Designing a minibinder for a glyoxalase superfamily protein

The target is a Glyoxalase/Bleomycin resistance/Dioxygenase superfamily protein.

Target sequence: MKIEHIGLWTKDLEGMRKFYENYFNAQASELYHNTKTGFHSYFLTFESGARLEIMYRQDITHRIVGGEILGFAHLAIALGNKEKVDALTKQLIEDGYECLSPSRTTGDGYYESVIADPEGNRIEITA

Starting minibinder sequence: SNEERRELTAVAQLYAEFRDALEKAGFPLDIGSYRPEIAKHVRAGLEARGLEVTDKRVHRVLTRVMELLYAERDRRLAEKARQ

The two are predicted to dock like this:
């Protein structure tokens, strides 16, 4: 068995799609739109691994912010080398995205940075 | 503080500029796609107003501007749903 995908609610579906396409080379599926419920989604496929399903429905608007809470904490996206981690982290900071932790080697041996995506979700960018 | 008040004024002014620009473009729903462009103008706008341009201040100001733009987008979406 494997993780086939992870789902993520968004308030700006198209903005989130373009973010993952532009910075992480994701490839988006066709838009799914359930006209009865107003549910919209894309499946984002990366070079390998699980897909990311991004979802929108107008009534999904609330987010708890500030501090760590129980539940899924982050996505980790591997770029394959330290130079790519540094370059992407720098580009994201220049483009106005929050860097929660600069590039460094973690205690368990990963070279990574942590950024927030456009809607504040934590992304670990790893080598 | 006086610097906090100047920063809040900058947020309001920059928001109004982008709101007006987006209005002329039909107020697209994918506001997030404009974040890099808005960040660039936030940096320039802070400099023009004599505020120190740091990554921390840029992010704080940009976050508030984006919140206001999304609130306006959500207001427009709610208005359309009633029509």

All structures and binding effects described here are computed predictions, not experimental measurements.

Binder Y70, in helix 3, lies against the target's K11 and D12 and hydrogen bonds to D12. If we introduce Y70R into the starting design, does predicted binding go down?

Result: Yes, it drops sharply, and the binder can no longer be placed on the target with confidence. Arginine might seem a good partner for acidic D12, but it probably cannot replace the flat ring, and it brings a positive charge close to target K11. The starting design remains the running best.

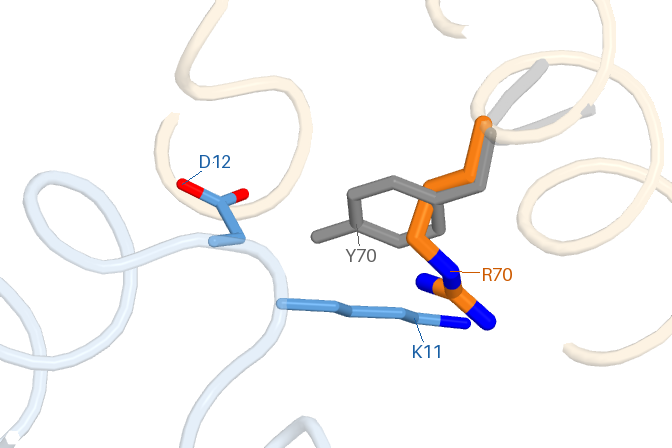
Y70R, laid onto the earlier design's pose, with the old side chain in gray, the new one in orange and target K11 and D12 in blue. These views use one predicted model apiece and draw its polar contacts as dashes; the text follows the consensus of the predictions, so the two can differ.

Binder I31, in helix 2, makes a backbone hydrogen bond to target D12. Is I31S a neutral change as far as predicted binding goes?

Result: No, it is highly detrimental, and no reliable binding arrangement emerges. Serine has the same backbone groups, so the hydrogen bond alone does not explain the loss. The larger, hydrophobic isoleucine may help hold that backbone in position.

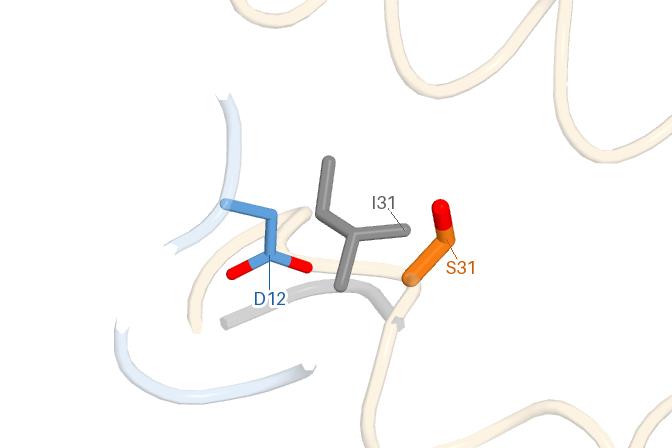
I31S, shown with target D12.

Binder S33, also in helix 2, only grazes the target's E14, G15 and K18. After S33Y, is the binder expected to attach better than the running best?

Result: No, about as before. The tyrosine rests against target K18, but the added contact brings no clear benefit, which suggests that this position has room for a ring without needing one. The substitution is not carried forward.

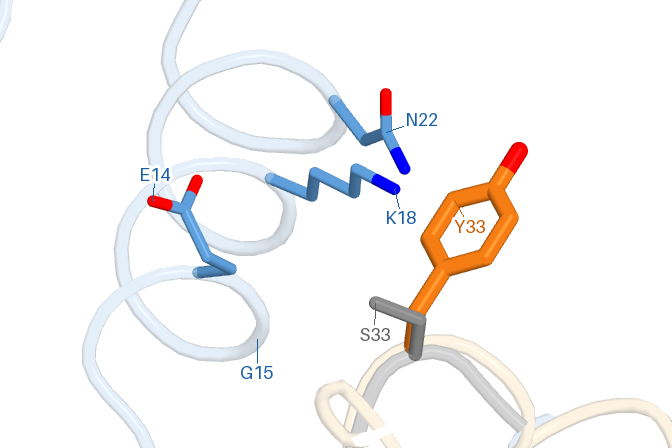
S33Y, shown with target E14, G15, K18 and N22.

Further along helix 2, binder P36 sits against target D95. If we introduce P36H, does modelled binding fall?

Result: Yes, it falls a long way, leaving the binder's position uncertain. Proline is compact and restricts the backbone. A larger, polar histidine may fit poorly against D95, or it may alter the local shape of the helix.

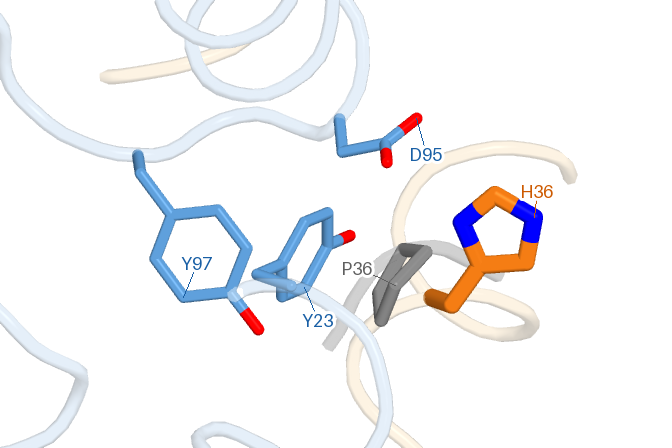
P36H, shown with target Y23, D95 and Y97.

From helix 3, binder R73 hydrogen bonds to the backbone of target K11. Is R73D neutral for predicted binding?

Result: No, it is very harmful, and the model finds no convincing complex. Aspartate is much shorter than arginine and cannot donate a hydrogen bond to a backbone carbonyl. Its negative charge may also be unwelcome near target D12.

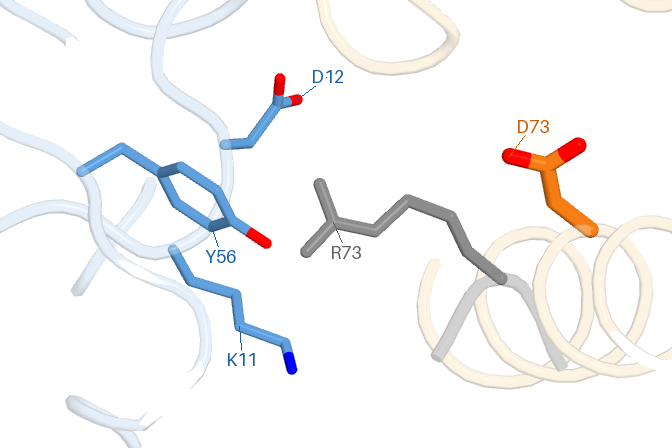
R73D, shown with target K11, D12 and Y56.

Binder H59, in helix 3, leans on target E98 and hydrogen bonds to it. Would you expect the modelled binder to attach better after H59K?

Result: No, it is predicted to attach far less well, with no dependable placement on the target. Opposite charge alone is apparently not enough here. The compact histidine ring probably meets E98 in a way that a long, flexible lysine does not reproduce.

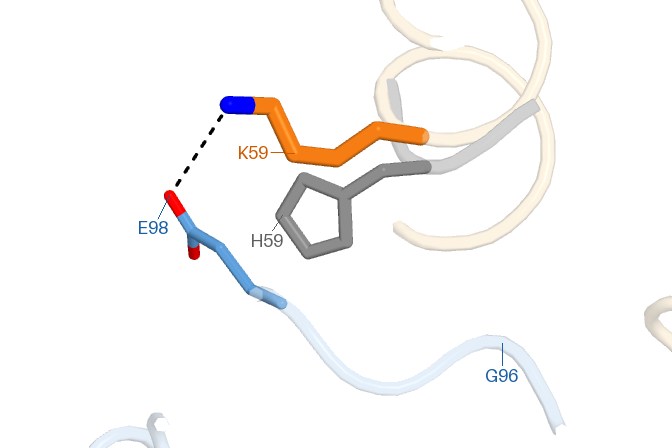
H59K, shown with target G96 and E98.

Binder R35, in helix 2, hydrogen bonds to the backbone of target G96 and lies along target Y97. If we make R35G, does predicted binding weaken?

Result: Yes, it weakens greatly, and the binding geometry becomes unclear. Glycine removes the side chain responsible for these interactions and tends to loosen a helix. Either effect could account for the loss.

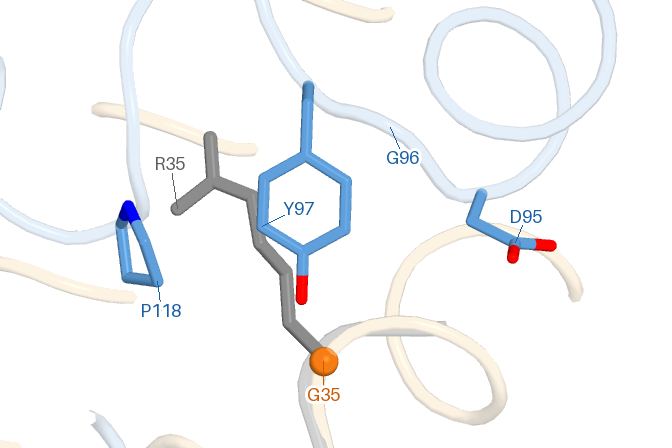
R35G, laid onto the earlier design's pose, with target D95, G96, Y97 and P118.

Binder D55, in helix 3, makes only glancing contact with target I93. Is D55I a neutral change for computed binding?

Result: No, it is strongly detrimental, and no trustworthy complex is predicted. So faint a contact does not explain this. Aspartate may matter to the binder's own structure, where a branched, hydrophobic side chain could be a poor replacement.

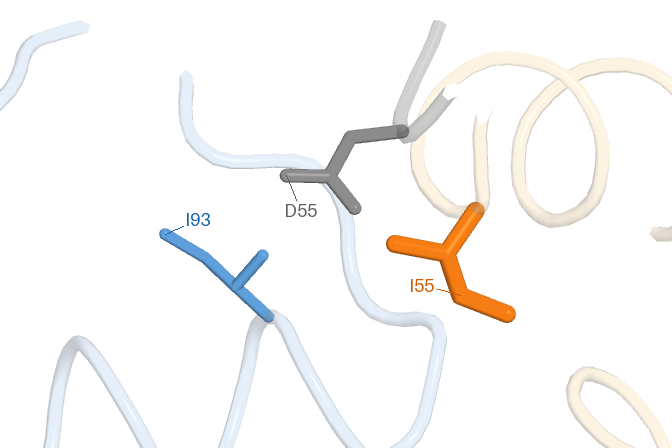
D55I, laid onto the earlier design's pose, with target I93.

Binder D30, in the loop before helix 2, touches target E14 and forms a salt bridge with target K18. After D30V, is the binder predicted to hold the target more tightly?

Result: No, much less tightly in the model, which cannot settle on a placement. Valine has no charge to pair with K18, and its branched shape may also suit this loop poorly.

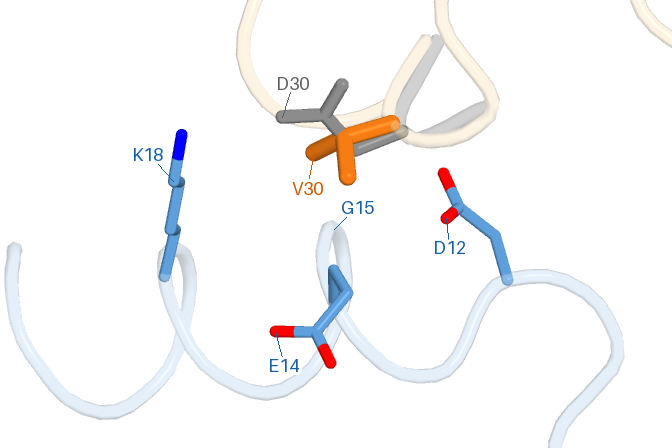
D30V, shown with target D12, E14, G15 and K18.

In helix 2, binder S33 brushes the target's E14, G15 and K18, while binder A39 lightly touches the target's D95 and G96. If we introduce S33D and A39Q together, does predicted binding go down?

Result: Yes, it drops steeply, and the complex is no longer modelled with confidence. Aspartate could be repelled by target E14, or glutamine could crowd the region around D95, but this design cannot separate the two. The running best is still the starting design.

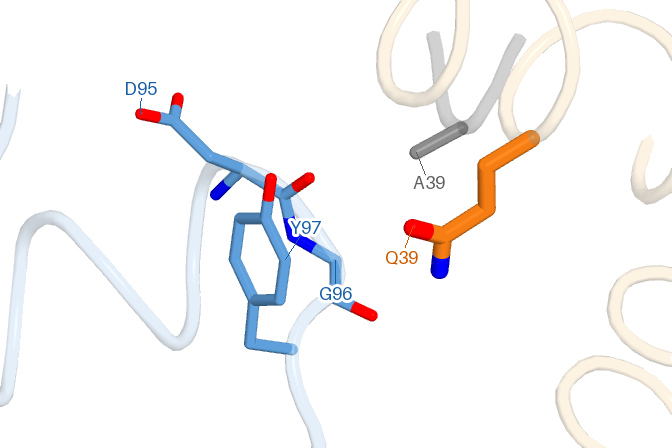
A39Q, shown with target D95, G96 and Y97.

Binder G32, early in helix 2, makes a backbone hydrogen bond to target D12. Is G32A neutral as far as predicted binding goes?

Result: No, it is beneficial. Alanine keeps the hydrogen bond and also nestles against the target's G15 and P118. Its methyl group probably fills a small gap, and alanine may steady the helix as well. The design with G32A becomes the running best.

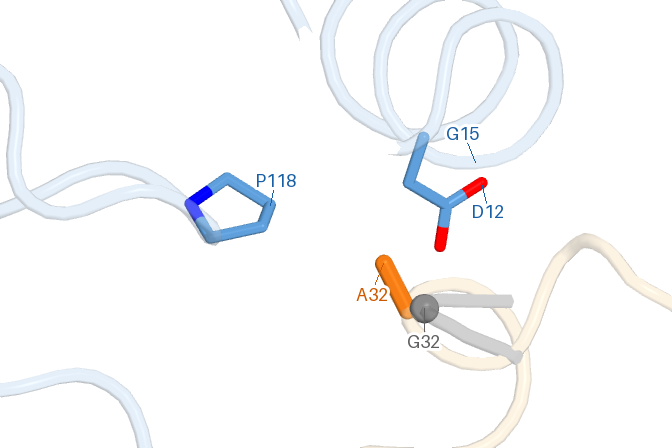
G32A, shown with target D12, G15 and P118.

Binder D30 touches target E14 and pairs with target K18, while binder R73 hydrogen bonds to the backbone of target K11. With D30N and R73W added to the running best, is the binder expected to attach better?

Result: No, it is expected to attach less well. Binder N30 still touches E14 but loses the salt bridge, and binder W73 rests on target D12 without the old hydrogen bond. A salt bridge appears between binder D74 and target K11, apparently without making up the difference. The loss cannot be assigned to either substitution alone, and neither is kept.

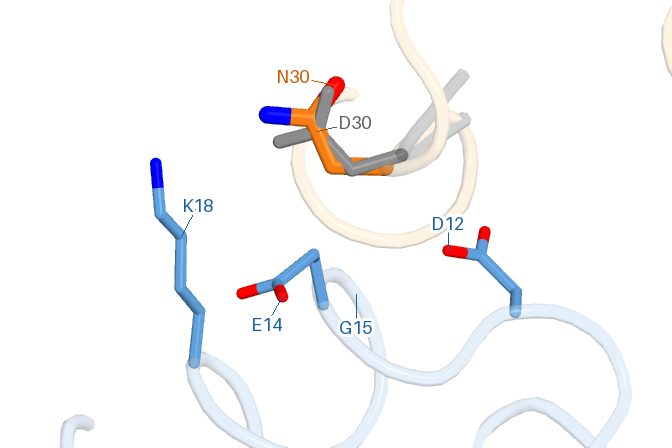
D30N, shown with target D12, E14, G15 and K18.

The running best therefore still has its loop residue D30 against target E14 and paired with target K18. If we introduce D30H alone, does modelled binding decline?

Result: Yes, it declines. Histidine keeps the contact with E14 but forms no salt bridge. Designs with valine, asparagine or histidine here all lose ground, which points to the negative charge as the useful feature.

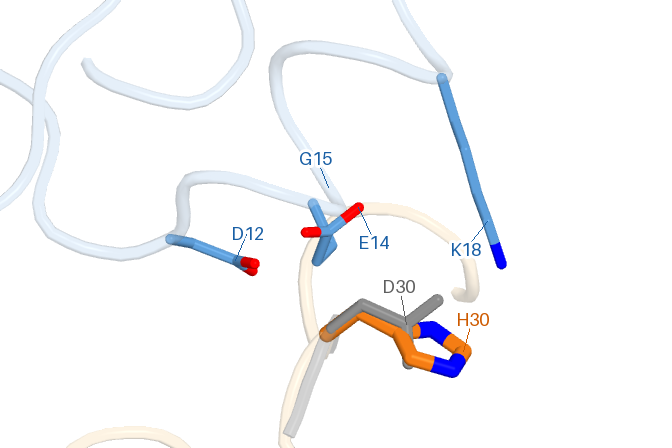
D30H, shown with target D12, E14, G15 and K18.

Binder loop residue L29 just reaches target D12. Binder R35 lies against the target's G96 and Y97 and hydrogen bonds to the G96 backbone. Is the combination of L29N and R35I neutral for predicted binding?

Result: No, it is severely detrimental, and the binder has no well-defined position. Asparagine may remove hydrophobic support from the loop, while isoleucine cannot make arginine's hydrogen bond. This design alone does not show which matters, and the running best is unchanged.

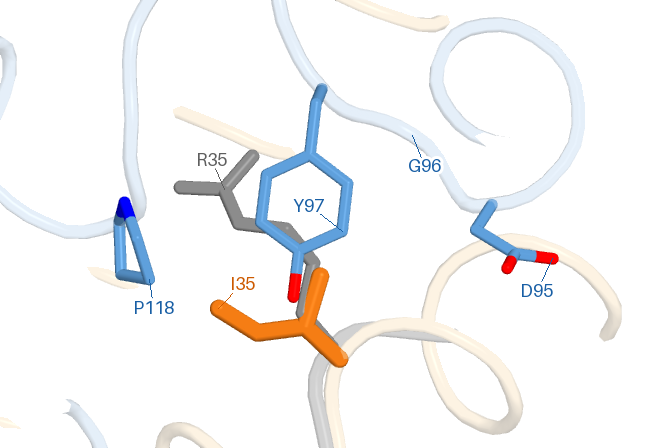
R35I, laid onto the earlier design's pose, with target D95, G96, Y97 and P118.

Binder V58, in helix 3, has no consistent contact with the target. After V58F, does the binder attach better in the prediction?

Result: Yes, it is predicted to attach better. Phenylalanine reaches target G96 and packs against it. Glycine leaves its backbone exposed, so a broad ring can probably cover surface that valine is too short to reach. The running best now carries G32A and V58F.

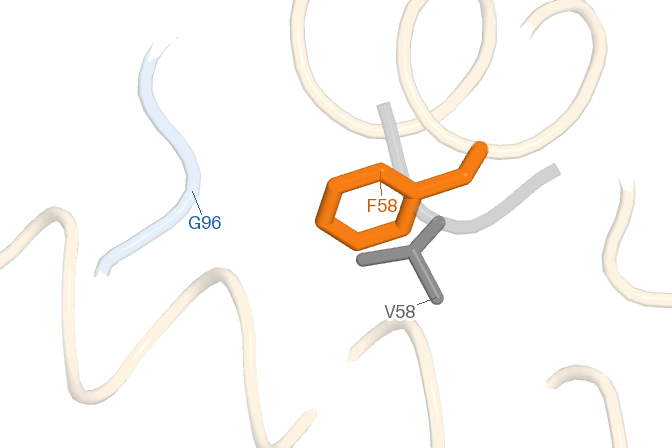
V58F, shown with target G96.

Binder L77, far along helix 3, likewise makes no lasting contact with the target. If we introduce L77R, does predicted binding go down?

Result: Yes, it drops, even though arginine gains a hydrogen bond to target Y56. The contacts do not explain the decline. Possibly leucine supports the binder's own fold, or pinning down a flexible arginine costs more than the bond returns. L77 stays.

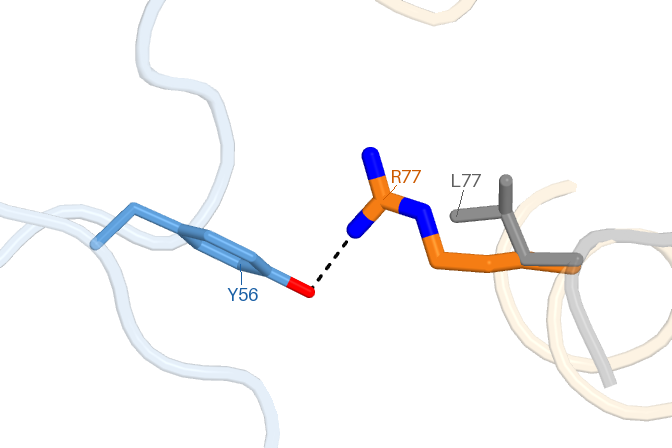
L77R, shown with target Y56.

Binder R35 still rests on the target's G96 and Y97 and hydrogen bonds to the G96 backbone, while binder T63, in helix 3, has no regular target contact. Are R35I and T63R together neutral for predicted binding?

Result: No, they are beneficial, and both enter the running best. Binder I35 gives up the hydrogen bond and packs against the target's Y97 and P118, whose rings suit a hydrophobic side chain. Binder R63 forms a salt bridge with target E98. Neither substitution is tested alone, so neither can take the credit. Since isoleucine is acceptable here, its earlier failure may have come from L29N, although V58F or T63R could instead be compensating for it.

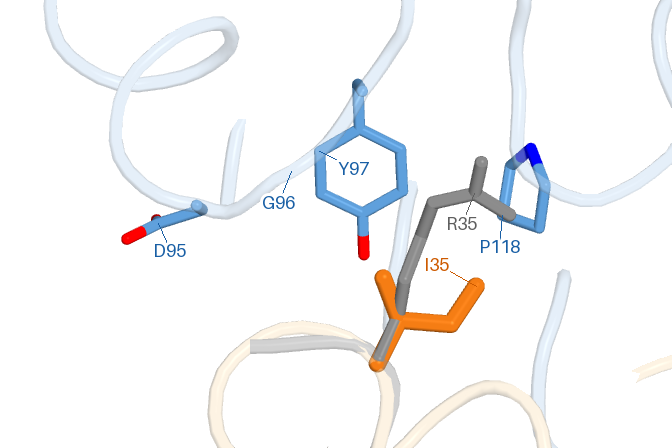
R35I, shown with target D95, G96, Y97 and P118.

The overall best design carries G32A, R35I, V58F and T63R. It is predicted to bind far better than the starting design, and its interface is modelled with confidence.

Final sequence: SNEERRELTAVAQLYAEFRDALEKAGFPLDIASYIPEIAKHVRAGLEARGLEVTDKRFHRVLRRVMELLYAERDRRLAEKARQ

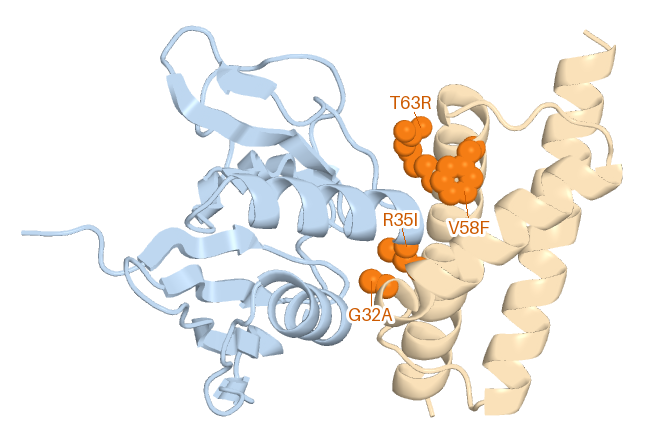
The whole final complex, with the target in pale blue, the binder in pale orange and the side chains that differ from the start as orange spheres.

Along the target's K11, D12, E14, G15 and K18, the predictions favor specific polar contacts backed by close packing. They favor a binder with aspartate at 30 to pair with K18, isoleucine at 31 and alanine at 32 with their backbones bonded to D12, tyrosine at 70 against K11 and D12, and arginine at 73 to reach the K11 backbone. The small side chain at 32 also fits against target G15 and P118.

Along the target's D95 to E98, the predictions favor a binder with proline at 36 against D95, phenylalanine at 58 over G96 and histidine at 59 against E98. Binder position 35 appears to need a side chain that can pack on Y97, and isoleucine does well there when accompanied by an arginine at 63 that pairs with E98.

The predictions argue against removing the binder's negative charge at 30, reversing the charge at 73, stripping 35 down to glycine, or trading the rings at 59 and 70 for long basic side chains merely because an acidic target residue is near. They also advise care with binder residues such as D55 and L77, where a substitution can lower predicted binding even though the original makes little or no contact with the target.